Engineer: The target is a DUF4279 domain-containing protein from Enterobacterales, possibly a single domain of it: MNKTTVKAEFSICGDVFDPSGITKFLGIEPMEVNLKGSMCGTRKRPGTETCWSVFTEKEESYDIDEQTRKILFLLFNKVDALNEIKKKHNTTFILSLLIEIRGGEGPAIYWTSETNRFLGSI

The starting nanobody, numbered sequentially along its chain, is: EVQLVESGGGLVQPGRSLTLSCAASGFSVSNNIFGWYRQAPGKQRELVAAIRGGDTEYADSVKGRFTISRDNAKNSIYLQMNSLRPEDTALYYCAAMRVSDLTKLYWGQGTQVTVSS

Co-folded model of the target and the binder:
Amino acid sequence: MNKTTVKAEFSICGDVFDPSGITKFLGIEPMEVNLKGSMCGTRKRPGTETCWSVFTEKEESYDIDEQTRKILFLLFNKVDALNEIKKKHNTTFILSLLIEIRGGEGPAIYWTSETNRFLGSI
Amino acid sequence: EVQLVESGGGLVQPGRSLTLSCAASGFSVSNNIFGWYRQAPGKQRELVAAIRGGDTEYADSVKGRFTISRDNAKNSIYLQMNSLRPEDTALYYCAAMRVSDLTKLYWGQGTQVTVSS
Repeated sequence: MNKTTVKAEFSICGDVFDPSGITKFLGIEPMEVNLKGSMCGTRKRPGTETCWSVFTEKEESYDIDEQTRKILFLLFNKVDALNEIKKKHNTTFILSLLIEIRGGEGPAIYWTSETNRFLGSI
Repeated sequence: EVQLVESGGGLVQPGRSLTLSCAASGFSVSNNIFGWYRQAPGKQRELVAAIRGGDTEYADSVKGRFTISRDNAKNSIYLQMNSLRPEDTALYYCAAMRVSDLTKLYWGQGTQVTVSS
């Protein structure tokens, strides 16, 4: 049985910054770090920016908010820290959703007001 | 196997207090993220309070009235709800997640809180 899957990823990205400083400041271990100009992993071209990332496992779901909520729950007490990172390192935050559609039915693309409020605060 | 069991809900008059409890098994309350969510009929599920280590966070609508806490010895999380209002009427869920792997957000079955005169 093939079902649609959703994976959520939160990334802190910028031109030049030290990802280990992000880890120390947030107290959260990243699941992936990519350095600007590196050929790490399966990448065939140098990366265009440095990124510090956490992500969910890919799961069968038609509810993108469920996967996004895991990211929010991880970061609930980090809003001030994230804003300091943005200010100090001139970084951007990226919330990415990887959706693999099976059987011709994709998820509804929506977030709850809780999710929107969090995203607006950082 | 992770299990979250809520208790303490009920019918109360406005201005009164309730304490909700969430007993956790298969999951340490001291090292992971816990929270209380609520969902009123016809409304979206919303985070009410969360706790991680010594840090807590509250929805604006409940600040100053609700307090989340934990008891490591009983492996339980509590929500003390004071000065209850009719708009606090909802099904309240305990939620938990491991800090280390983001693999699963665990939910209890919920406990109903009804605030009505």

Analyst: All the structures and binding outcomes here are predicted rather than measured.

Engineer: What happens with leucine in place of the binder's Lys104, in CDR3?

Analyst: The lysine has no consistent contact with the target. Predicted binding is weaker with leucine, and the mutant has no reliable placement. The contacts don't explain the loss.

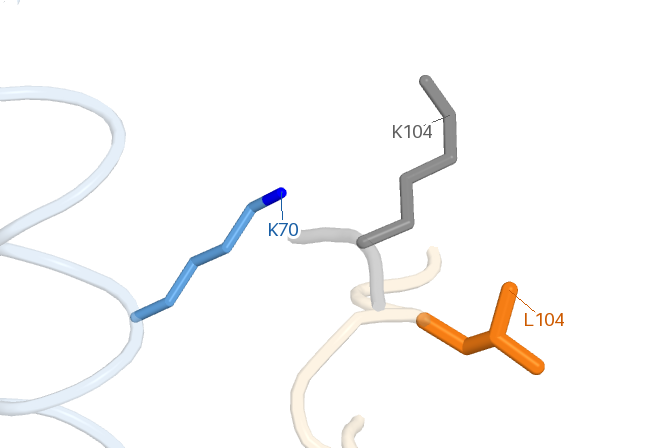
Leucine (orange) in place of Lys104 (gray), with target Lys70 (blue). Dashes in these pictures mark polar contacts in a single prediction; some don't hold up in repeat predictions, and the text doesn't count them.

Engineer: And valine in place of Ile33, in CDR1?

Analyst: Ile33 rests against the target's Phe73, Leu74 and Phe76. The mutant comes out behind in the prediction, without a dependable pose. Valine is one carbon smaller and may fill this hydrophobic patch less well.

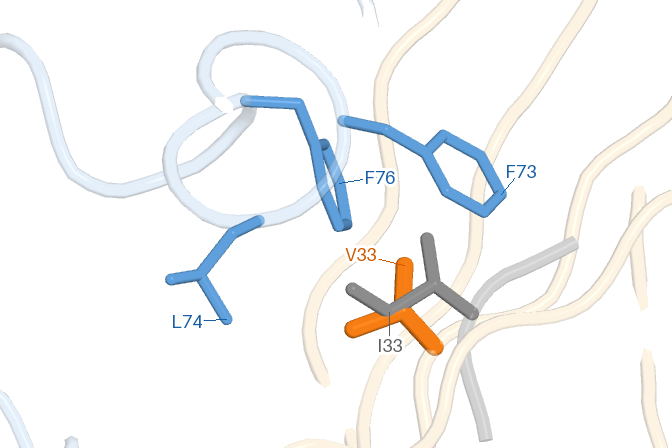
Valine in place of Ile33, with target Phe73, Leu74 and Phe76.

Engineer: What about serine in place of Leu105, in CDR3?

Analyst: That leucine lies against Lys70 and Phe73 on a target helix. Serine makes predicted binding weaker, and no clear arrangement emerges. A small polar side chain probably leaves the ring and the lysine's hydrocarbon stem poorly covered.

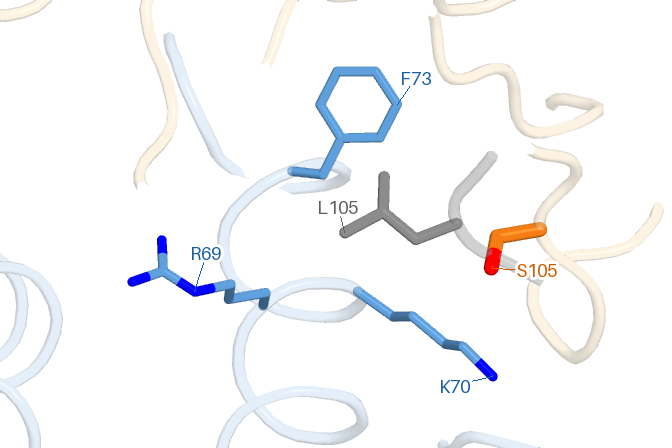
Serine in place of Leu105, with target Arg69, Lys70 and Phe73.

Engineer: How does methionine in place of Phe34, in CDR1, fare?

Analyst: Phe34 only grazes target Phe73. This mutant comes out ahead in the prediction and becomes the parent sequence. Methionine also just grazes the ring, but binder Tyr37 now reaches Phe73, and binder Leu102 reaches target Met31. The benefit may be indirect, with a more flexible side chain letting nearby parts of the binder settle.

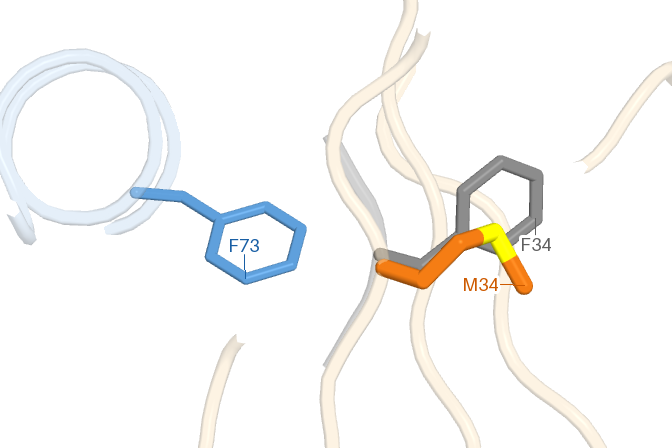
Methionine in place of Phe34, with target Phe73.

Engineer: What about proline in place of Ile51, in CDR2, together with leucine in place of Thr103, in CDR3?

Analyst: Ile51 brushes target Phe76. Thr103 touches target Glu57, and its backbone hydrogen-bonds to target Lys70. Predicted binding is much weaker, with no trustworthy pose. Proline could distort the backbone, or leucine could suit the charged surroundings poorly, but the two effects can't be separated.

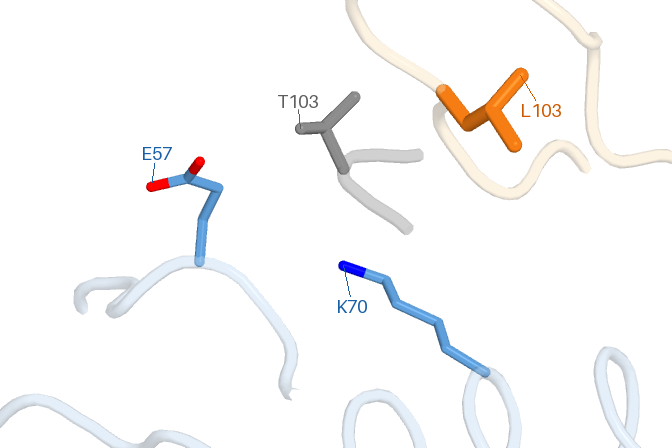
Leucine in place of Thr103, overlaid on the parent's pose, with target Glu57 and Lys70.

Engineer: And tryptophan in place of Ala95, at the base of CDR3?

Analyst: Ala95 sits against target Phe73. The mutant falls far behind in the prediction and cannot be placed with confidence. A space that suits a methyl group probably has no room for a double ring.

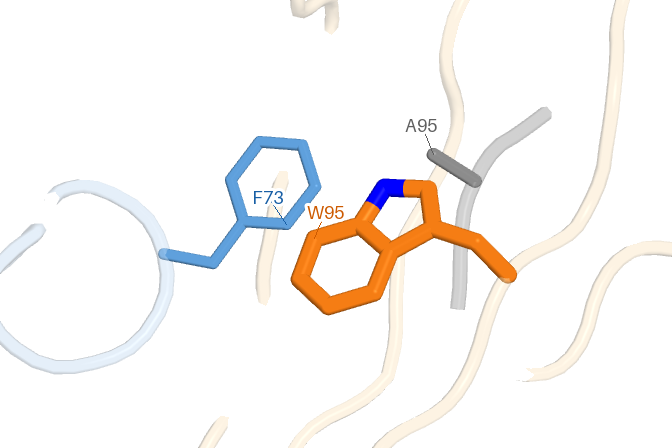
Tryptophan in place of Ala95, with target Phe73.

Engineer: What does phenylalanine in place of Leu102, in CDR3, do?

Analyst: Leu102 contacts the target's Met31, Phe55, Lys70 and Leu74. Predicted binding is stronger, so the mutation joins Met34 in the parent sequence. The ring keeps Met31 and Leu74, adds Val54, and gives up Phe55 and Lys70. It may fit the hydrophobic surface between the target's strands and helix better.

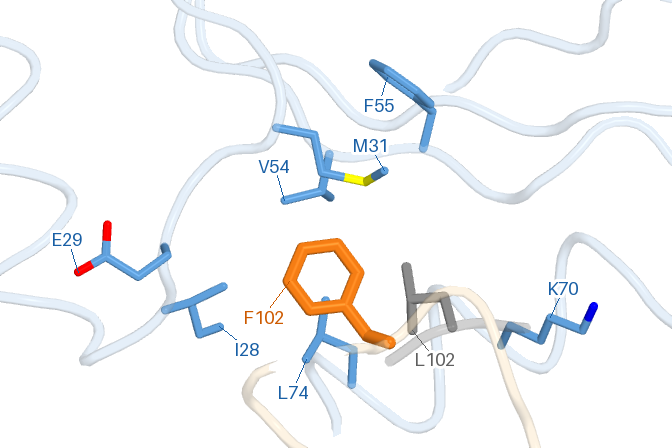
Phenylalanine in place of Leu102, with target residues including Met31, Val54, Phe55 and Leu74.

Engineer: How about leucine in place of Arg52, in CDR2?

Analyst: Arg52 hydrogen-bonds to the backbone of target Gly27 and touches Phe76 and Asn77, close to the target's similarly charged Lys78. The mutant comes out far behind in the prediction. The binder adopts a different pose, with Leu52 against target Arg69, Leu72 and Phe73. Losing the hydrogen bond may remove an anchor for the original orientation.

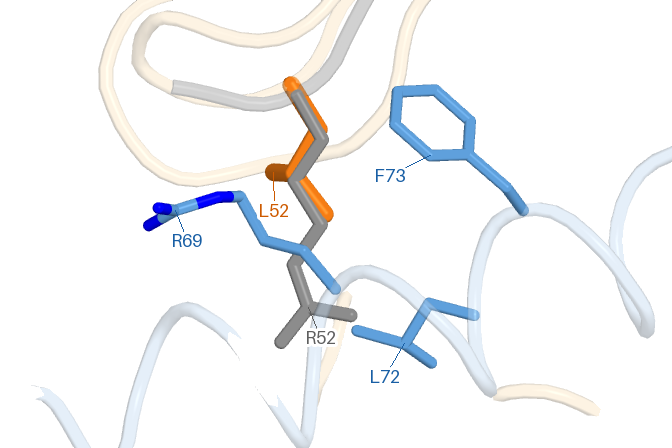
Leucine in place of Arg52, with the parent overlaid on the new pose, beside target Arg69, Leu72 and Phe73.

Engineer: What about asparagine in place of the binder's Thr56, in CDR2, plus isoleucine in place of Phe102?

Analyst: Thr56 skims target Phe76, while Phe102 meets target Met31, Val54 and Leu74. The pair gives stronger predicted binding, and both mutations enter the parent sequence. Asn56 still only skims Phe76, whereas Ile102 keeps the ring's partners and adds target Phe55. Its branched shape may fit more snugly, though neither mutation can be credited alone.

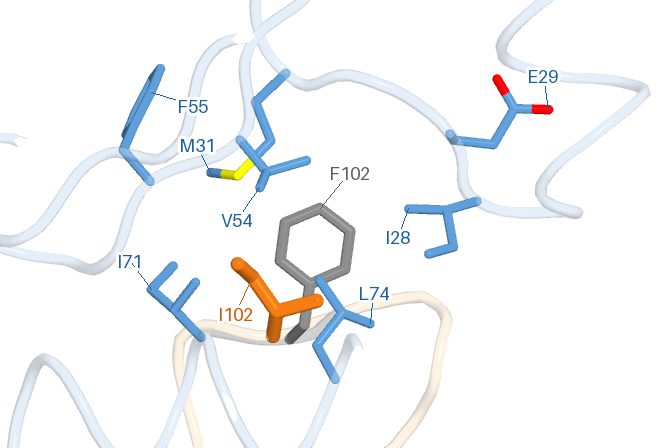
Isoleucine in place of Phe102, with target residues including Met31, Val54, Phe55 and Leu74.

Engineer: In this parent sequence, what does leucine in place of Arg52 do?

Analyst: The arginine still bonds to the target's Gly27 backbone and leans on Phe76. Predicted binding is much weaker, this time without any convincing pose. Leucine removes the like charge near target Lys78, but that apparently doesn't make up for losing arginine's reach and hydrogen bond.

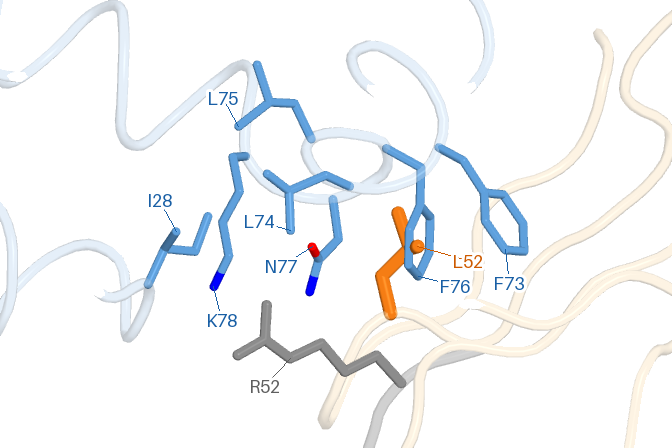
Leucine in place of Arg52, overlaid on the parent's pose, with target residues including Phe76, Asn77 and Lys78.

Engineer: And leucine in place of both Ala96 and Ile102, in CDR3?

Analyst: Ala96 has only a glancing contact with target Phe73, and Ile102 covers target Met31, Val54, Phe55 and Leu74. The prediction puts this mutant far behind. Leu96 still hardly meets Phe73, and Leu102 keeps only Leu74.

Elsewhere, binder Lys104 loses a salt bridge that it makes with target Glu57 in the parent sequence. Binder Thr103 loses its backbone bond to Lys70 and picks up a contact with Met31. Binder Arg52 switches its hydrogen bond from the Gly27 backbone to that of Leu74, and the backbone of binder Leu47 gains one to target Glu114. This suggests that the interface shifts, and either mutation could be responsible.

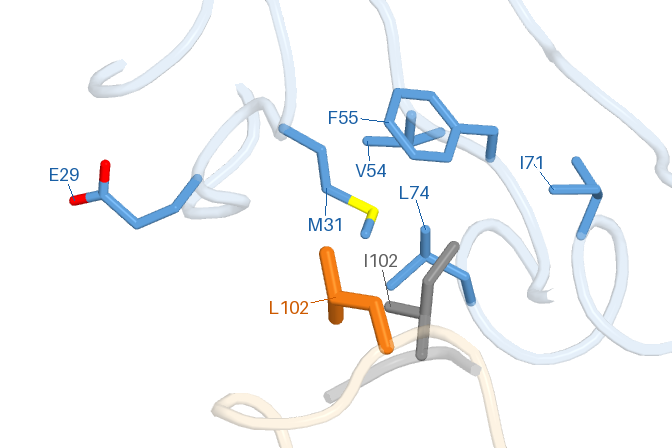
Leucine in place of Ile102, with target residues including Met31, Val54, Phe55 and Leu74.

Engineer: What happens with arginine in place of both the binder's Glu57, in CDR2, and Met97, in CDR3?

Analyst: The binder's Glu57 lies against target Phe76, and Met97 nestles among target Lys70, Phe73 and Leu74. Predicted binding is far weaker, and the placement is uncertain. Arg97 would bring positive charge into a largely hydrophobic site beside Lys70, a plausible cause, although Arg57 may contribute.

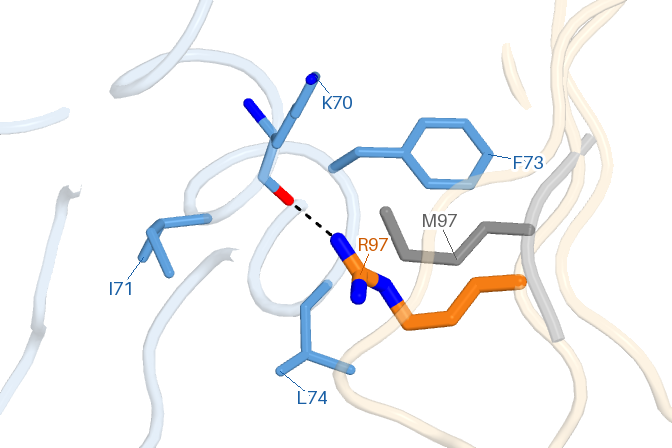
Arginine in place of Met97, with target Lys70, Ile71, Phe73 and Leu74.

Engineer: What if arginine in place of Met97 comes with glycine in place of Asp55, in CDR2?

Analyst: Asp55 touches and hydrogen-bonds to target Asn77, while Met97 has those same helix contacts. This pair comes out far behind in the prediction, with no settled pose. Arg97 is common to both mutants, which makes it a suspect, but glycine also removes a hydrogen-bonding side chain and may loosen the loop.

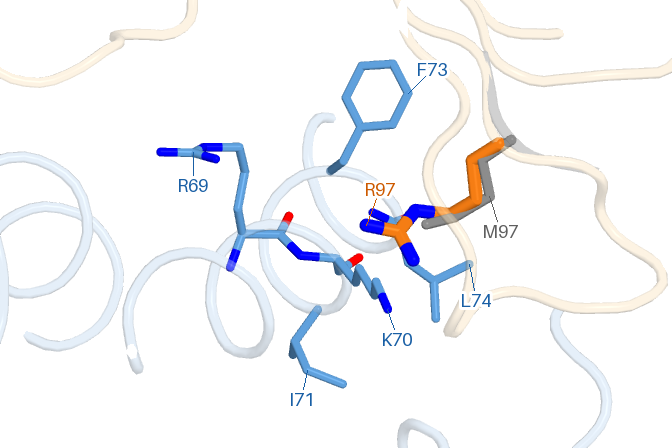
Arginine in place of Met97, overlaid on the parent's pose, with target residues including Lys70, Phe73 and Leu74.

Engineer: How does tryptophan in place of Leu105 fare?

Analyst: Leu105 now contacts target Arg69, Lys70 and Phe73. With tryptophan, predicted binding is much weaker and no reliable complex emerges. Since serine also loses ground here, the site seems to need a hydrophobic side chain of moderate size.

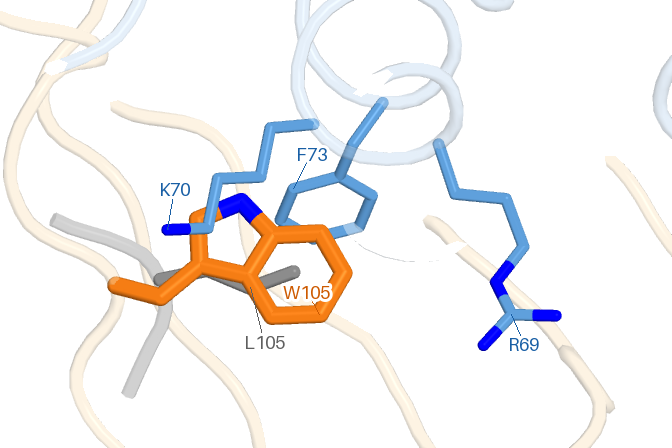
Tryptophan in place of Leu105, with target Arg69, Lys70 and Phe73.

Engineer: And tryptophan in place of Met34, with glutamine in place of Met97?

Analyst: Met34 brushes target Phe73, and Met97 sits against Lys70, Phe73 and Leu74. The mutant lands far behind in the prediction, lacking a credible pose. Tryptophan may crowd the binder's interior, while glutamine may be too polar for this patch. Either could account for the result.

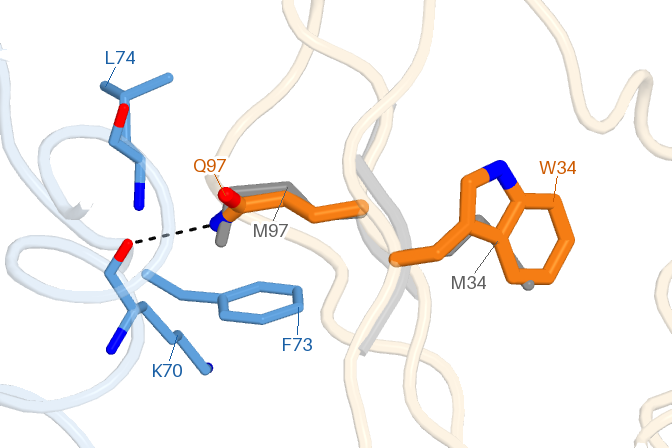
Glutamine in place of Met97 and tryptophan in place of Met34, with target Lys70, Phe73 and Leu74.

Engineer: What about isoleucine in place of Arg52?

Analyst: Arg52 bridges the target's Gly27 backbone and Phe76. Predicted binding is far weaker, and the binder's position is unresolved. Isoleucine is shorter and its side chain cannot donate a hydrogen bond, so it probably shares leucine's problem.

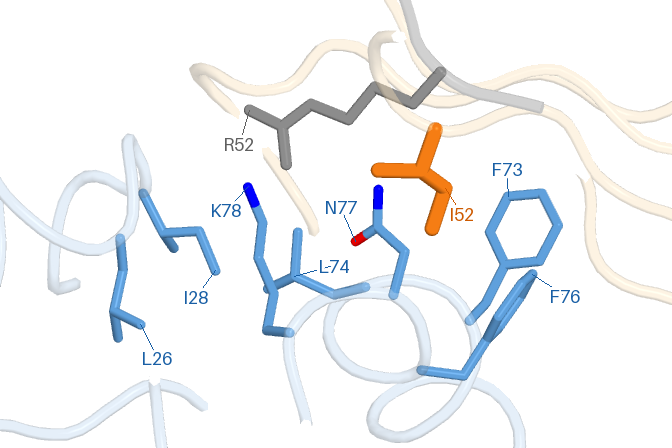
Isoleucine in place of Arg52, with target residues including Ile28, Phe76 and Lys78.

Engineer: And methionine in place of Arg52?

Analyst: The same contacts with target Gly27 and Phe76 are at stake. Methionine comes out far behind in the prediction, with no dependable placement. It is long and flexible, which suggests that those traits can't substitute for arginine's charged, hydrogen-bonding tip.

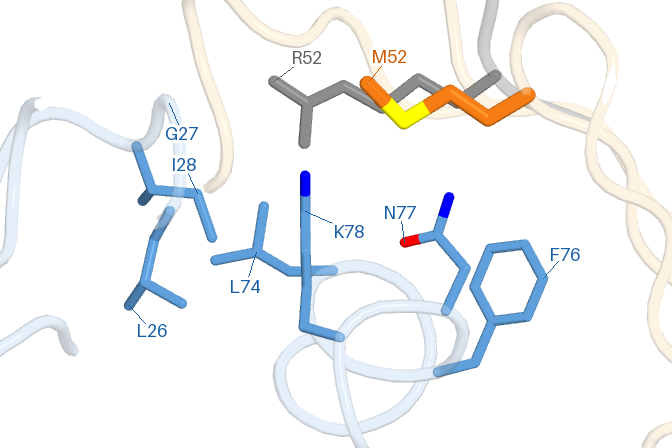
Methionine in place of Arg52, with target residues including Gly27, Phe76 and Lys78.

Engineer: Which sequence ranks best overall?

Analyst: The one with methionine in place of Phe34, asparagine in place of Thr56 and isoleucine in place of Leu102. Its predicted binding is much stronger than the starting nanobody's, with moderate confidence in the modelled interface. Its sequence is: EVQLVESGGGLVQPGRSLTLSCAASGFSVSNNIMGWYRQAPGKQRELVAAIRGGDNEYADSVKGRFTISRDNAKNSIYLQMNSLRPEDTALYYCAAMRVSDITKLYWGQGTQVTVSS

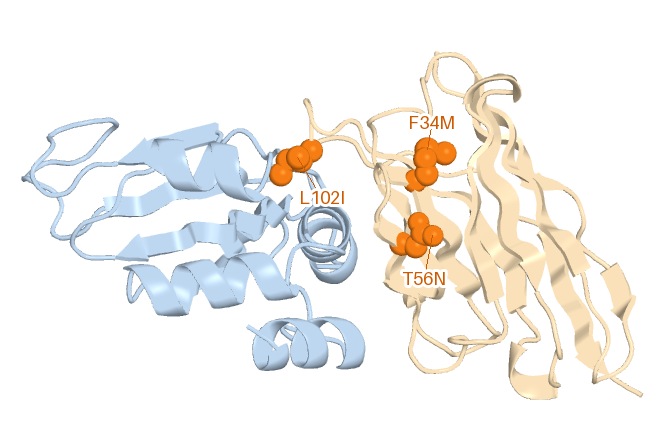
The final complex, with the target pale blue, the binder pale orange and the side chains that differ from the start as orange spheres.

Engineer: So what does this target want from a binder?

Analyst: The predictions favor closely fitted hydrophobic cover over the target's Phe73 and Leu74, supplied by binder Ile33, Ala95, Met97 and Leu105. Framework residues Tyr37, Arg45, Leu47 and Trp107 extend the contact around target Arg69 and Phe73. They also favor methionine over phenylalanine at binder position 34, and a hydrophobic residue at 102 that reaches target Met31, Val54 and Leu74, as isoleucine and phenylalanine do.

Around that core, the best model has polar links from binder Arg52 to the target's Gly27 backbone, Asp55 to target Asn77, the Thr103 backbone to target Lys70, and Lys104 to target Glu57. The case for keeping Arg52 is the clearest, despite the nearby positive charge.

On the binder, the predictions argue against hydrophobic replacements at 52, leucine at 104, smaller side chains at 33 or 105, and tryptophan at 95 or 105. Charged or polar residues at 97 also look unfavorable, though that evidence comes only from paired mutations.